# Substitutions in a minibinder against a Rhizobium Asp23/Gls24 protein

A lone phenylalanine, set in a loop, is the only aromatic residue at the site considered here. It belongs to the target, an Asp23/Gls24 family envelope stress response protein from Rhizobium.

Target sequence: MTITAETSSVPGFVAELVRAANEVDRLTAGEIESLLLRAMTPVRDLREQAGIPGSGTERDAIVRLDVAAKGVVRFSHANVSAILREAADMVRTLRIVVDSGTVVSLKSSGSSSSDRS

Starting minibinder, 94 residues: PTEEELEELEDILKETISFILEEKEKIKDLIPKEESPQGNYVKQKEVIRKRFKEYAKGMPPKREEKALRNFNLAFMLATEMEGKNLELTGKPRQ

Predicted starting complex, target first:
């Protein structure tokens, strides 16, 4: 049984993130850090497929996930649970966009401030 | 999806993103500065989702349903747009 157009690991990873969010008390800081770092890859890949460039700022989902992963020991279990659940939601949301064949793109408009020719 | 469905989706996303960006400005000083970037994102999303649910009640039922279903995507897009001069194009990627 072959799953072709979708990344078969994406639904499984989303489920893994949700389970982790529900069982934060049973996870080590290292396990949580690993999950958040692992989430960066599908977010980056799926955003690219969906045509959604990252801002590259502290508001960028990739930057936020990286910072959260490196700071996980400072967060309460409730905050970690919410962060893991949001990571799952990001991946799931992007996967739905890509799978639907609908592309909603962002493009830079500020760099064209060259009112010069 | 048909061209009409894609245009409707784009229109809904533009309206939702506009709402989100306006609300982010209104609430930016209400969230503690100590929050991590991801924590800030989660808290903003919770507040703005509640406000958007009230706003969306003014839409026709089918549009309301689609707007609420796509809120998470719109919030992700709005957050990237807030961090950089980006705009929604709605064009299929080649």

The binder's second helix lies against target R64, I83 and E86, with the preceding loop beside the phenylalanine, F75. Its third helix covers target M90, T93, L94 and V97, and its strand pairs with the target strand at S105 and K107. All structures and changes in binding come from computation, not experiment. Each round alters the current lead, initially the starting design, and is judged against it.

## Round 1: Q38F

Binder Q38, in the second helix, hydrogen-bonds to target R64 and rests against I83. With phenylalanine here, the design is predicted to bind far more weakly. The ring touches target R64, I83 and E86 but forms no hydrogen bond, a loss that probably outweighs the added surface.

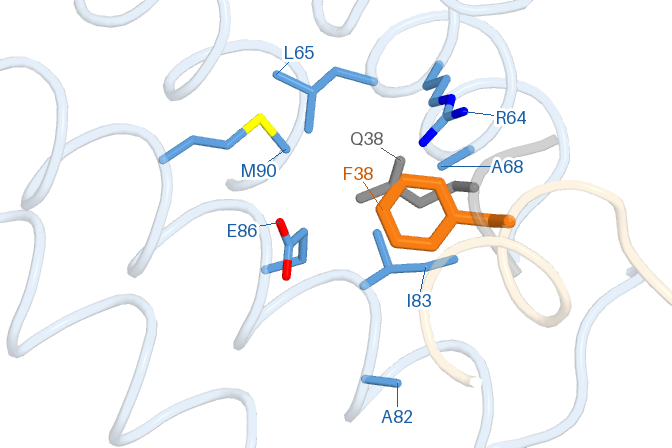
Q38F, with the old side chain in gray, the new in orange, and target residues including R64, I83 and E86 in blue. The close-ups each come from a single predicted structure, whose polar contacts are dashed; only those that persist from model to model count as bonds in the text.

## Round 2: R93N

Binder R93, in the C-terminal loop, has no stable contact with the target. The substitution is predicted to be neutral. Asparagine finds no partner either, which likely explains the indifference.

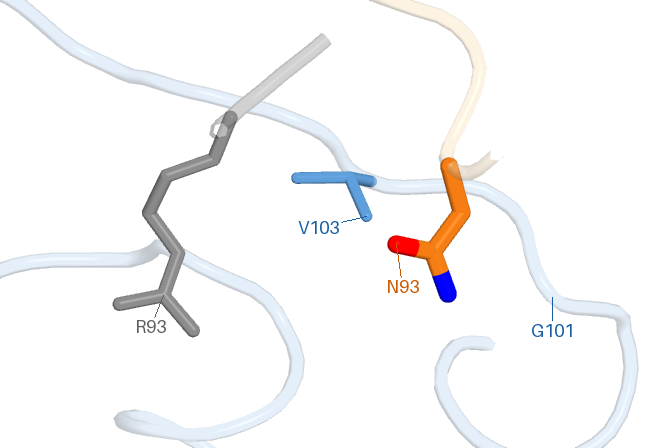
R93N near target G101 and V103, with the old binder superimposed on the new pose.

## Round 3: Q38D

Aspartate replaces binder Q38, the hydrogen-bond partner of target R64. The calculation strongly disfavors it. No reliable placement emerges, so any reason is tentative: the shorter side chain may reach R64 poorly while bringing negative charge near target E86.

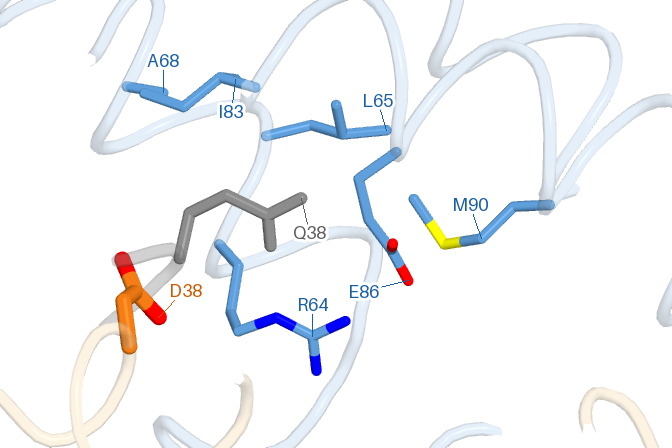
Q38D among target R64, L65, I83 and E86.

## Round 4: G39L

Binder G39, in the second helix, makes no lasting target contact. The leucine variant is predicted to bind more tightly and becomes the current lead. L39 reaches target N79 and I83, while binder Q38 gains contact with A68 and binder T79 leaves target R59. Leucine probably covers nonpolar surface that glycine leaves bare, and it may also steady the helix.

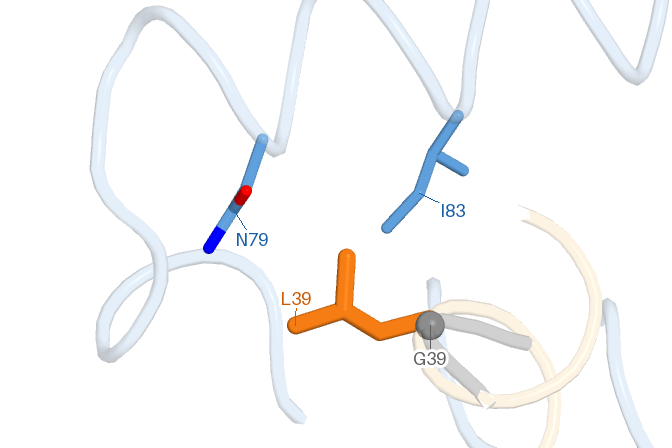
G39L beside target N79 and I83.

## Round 5: Q38F

Phenylalanine now enters next to L39, where binder Q38 hydrogen-bonds to target R64 and touches A68 and I83. Predicted affinity is lower. The ring retains these neighbors and adds target L65, E86 and M90, yet broader packing apparently cannot replace the hydrogen bond.

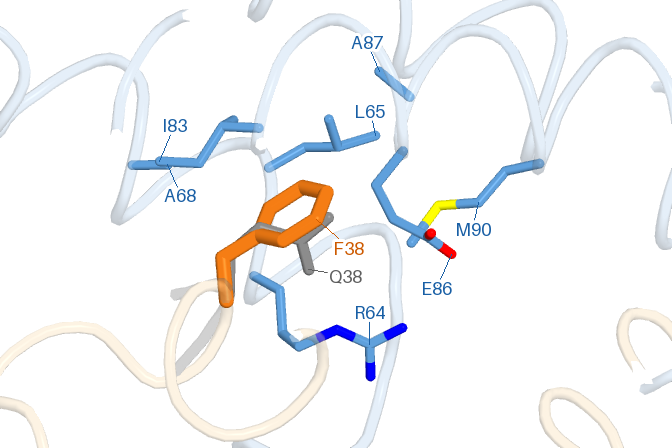
Q38F surrounded by target R64, L65, A68, I83, E86 and M90.

## Round 6: N72D

In the third helix, binder N72 hydrogen-bonds to target D89. Aspartate leaves predicted affinity about the same. D72 only grazes target T93, and D89 loses both the hydrogen bond and its salt bridge with binder K45. These polar links therefore seem to contribute little.

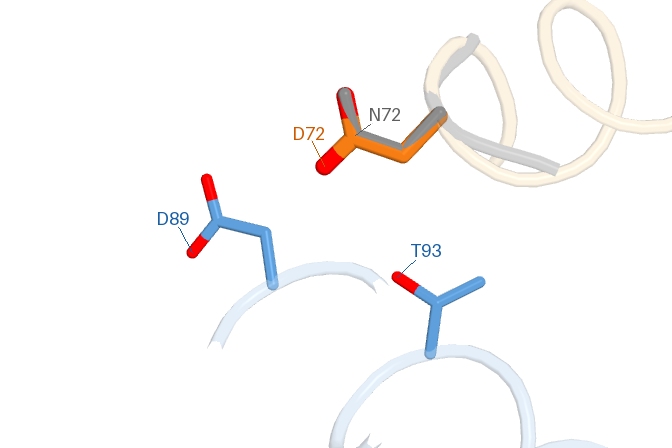
N72D with target D89 and T93.

## Round 7: K43L

Binder K43, in the second helix, just brushes target N79. The calculation has no clear preference between lysine and leucine. L43 makes no persistent contact, suggesting that the position lies outside the working interface.

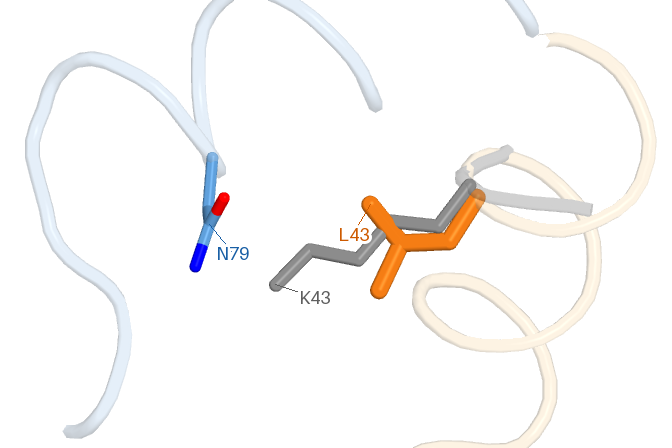
K43L near target N79.

## Round 8: S36D

Binder S36 sits against target F75 in the loop before the second helix. The variant is predicted to bind about as tightly as the current lead. D36 keeps F75 and adds target A68, but a carboxylate presumably gains little from nonpolar neighbors.

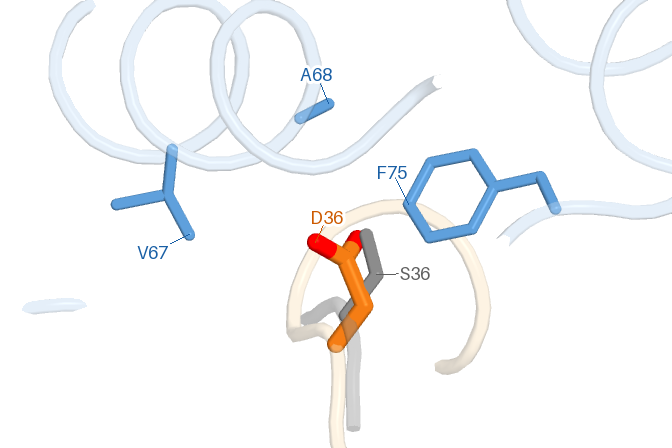
S36D alongside target V67, A68 and F75.

## Round 9: E35L

Binder E35, in the same loop, lacks a regular target partner. Leucine is predicted to be neutral. It too stays clear of the target, so its hydrophobic surface probably goes unused.

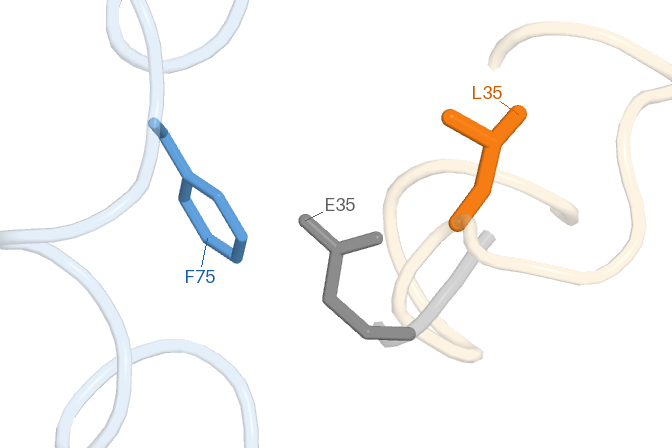
E35L with target F75.

## Round 10: G90L

Binder G90, in the strand, makes only glancing contact with target V103. Predicted affinity is higher with leucine, and G39L+G90L becomes the current lead. L90 lies against target T102 and V104, and new backbone hydrogen bonds join binder K91 to target V103 and binder R93 to target G101.

Replacing a flexible glycine likely orders the strand and extends its pairing, in addition to burying side-chain surface. The predicted gain comes even though binder K45 and N72 lose their bonds to target D89 and binder L77 parts from target L106.

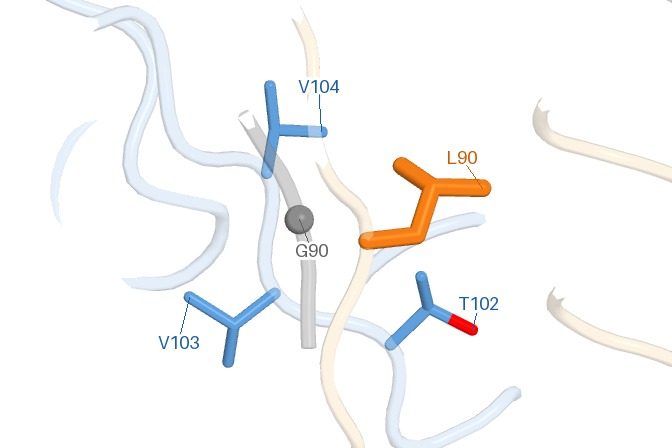
G90L beside target T102, V103 and V104.

## Round 11: T89L

Binder T89 pairs with target S105 through the strand backbone. Predicted binding is essentially unchanged by leucine. The pairing persists, presumably because it does not rely on the threonine side chain.

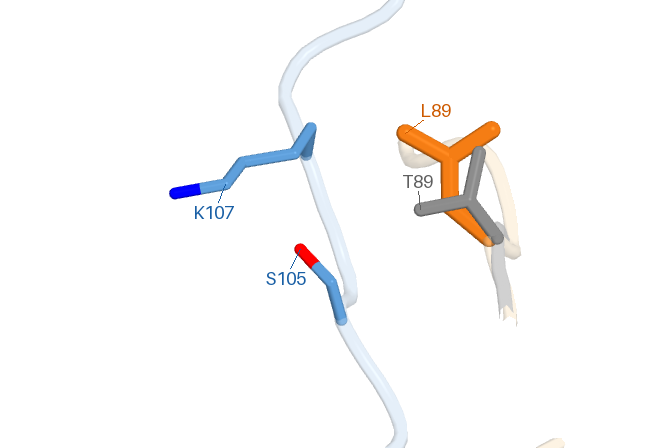
T89L with target S105 and K107.

## Round 12: Y41N

Binder Y41, in the second helix, leans on target R64 and E86. Asparagine is neither favored nor disfavored by the calculation. N41 keeps only R64, while binder V42 picks up target A82, so the aromatic ring appears dispensable.

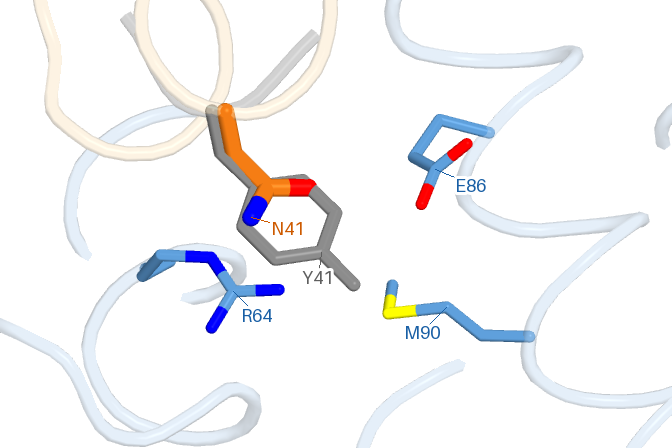
Y41N near target R64, E86 and M90.

## Round 13: N85L

Binder N85, in the loop entering the strand, shares a backbone hydrogen bond with target S109. Predicted affinity holds level on substitution. L85 still bonds to S109 through its main chain, which probably makes the side chain secondary.

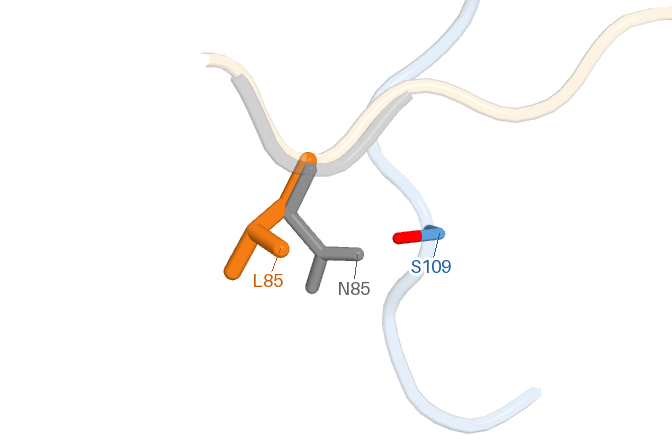
N85L next to target S109.

## Round 14: L88Y

In the strand, binder L88 nestles against target L106. Tyrosine is predicted to be deleterious. It still meets L106, but binder L6, K45 and L86 lose their packing against target T102, E86 and K107, respectively. The larger, more polar ring may fit poorly and displace the surrounding interface.

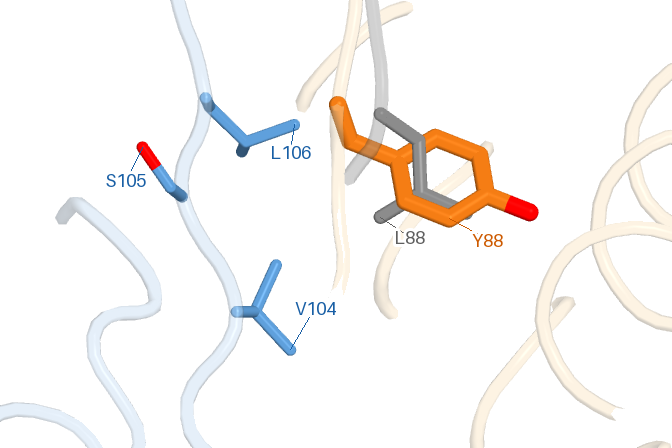
L88Y with target V104, S105 and L106.

## Round 15: L39I

In the current lead, binder L39 touches target F75, N79 and I83. Isoleucine is predicted to serve about equally well, and leucine stays. I39 meets the same residues, suggesting that aliphatic bulk matters more here than branching.

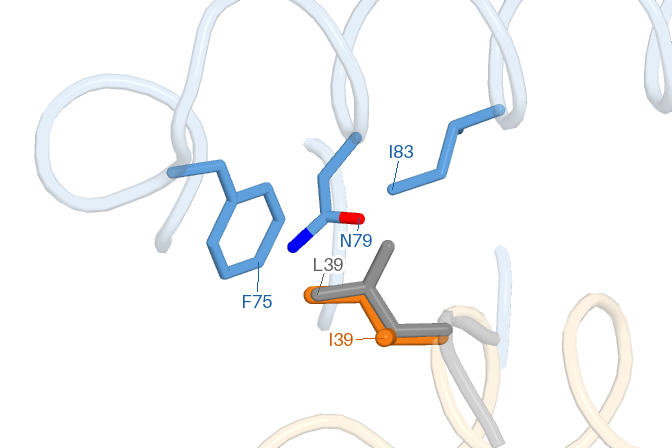
L39I among target F75, N79 and I83.

## Round 16: L86D

Binder L86 begins the strand, lying along target K107. The substitution is predicted to be neutral. D86 remains against K107 without forming a salt bridge. Elsewhere, binder P37 reaches target E58, Y41 reaches M90, and K45 regains its salt bridge with D89. The position seems not to require a hydrophobic side chain.

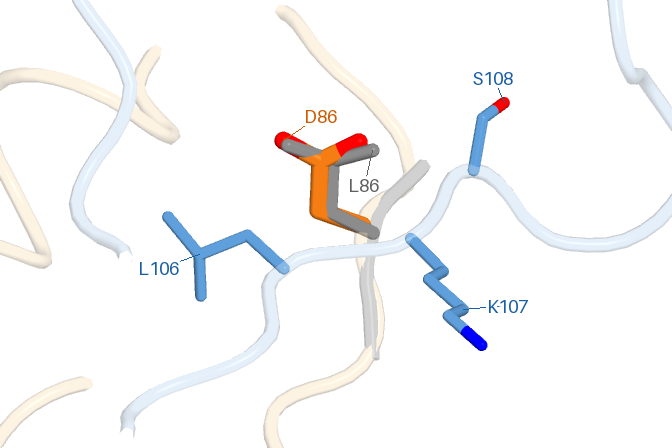
L86D near target L106, K107 and S108.

## G39L+G90L and the preferences of the site

The best design overall is G39L+G90L. It is predicted to bind far more tightly than the starting design, and its interface is modelled with confidence.

Final sequence: PTEEELEELEDILKETISFILEEKEKIKDLIPKEESPQLNYVKQKEVIRKRFKEYAKGMPPKREEKALRNFNLAFMLATEMEGKNLELTLKPRQ

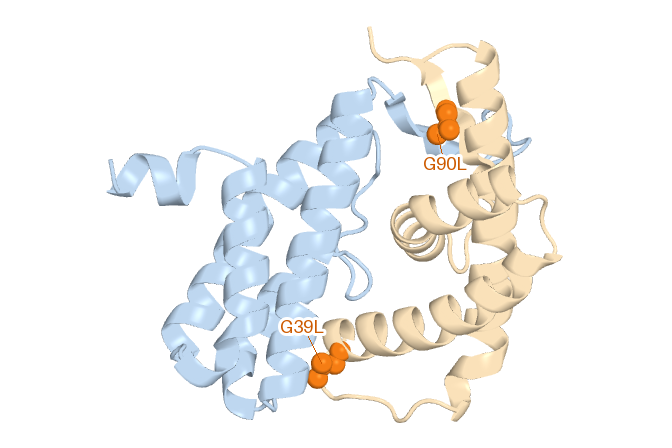
The final complex, with the target in pale blue, the binder in pale orange and the G39L+G90L side chains as orange spheres.

On the binder's second helix, the predictions favor glutamine at position 38, hydrogen-bonded to target R64, and leucine or isoleucine at 39, against target F75, N79 and I83. Along the strand, they favor leucines at 88 and 90, facing target L106, V104 and T102, with backbone pairing that runs from target S109 to G101. Binder L73 and M76 cover a largely nonpolar helical patch and K45 pairs with target E86, although no substitution tests these positions.

The calculations argue against phenylalanine or aspartate at binder position 38, tyrosine at 88, and glycine at 39 or 90. They tolerate the substitutions tried at 36, 41, 72 and 86, and at 93 before that residue joins the interface. Leucine brings no predicted gain at 35, 43, 85 or 89, so added hydrophobic bulk appears useful only where it meets target surface without displacing an important polar contact.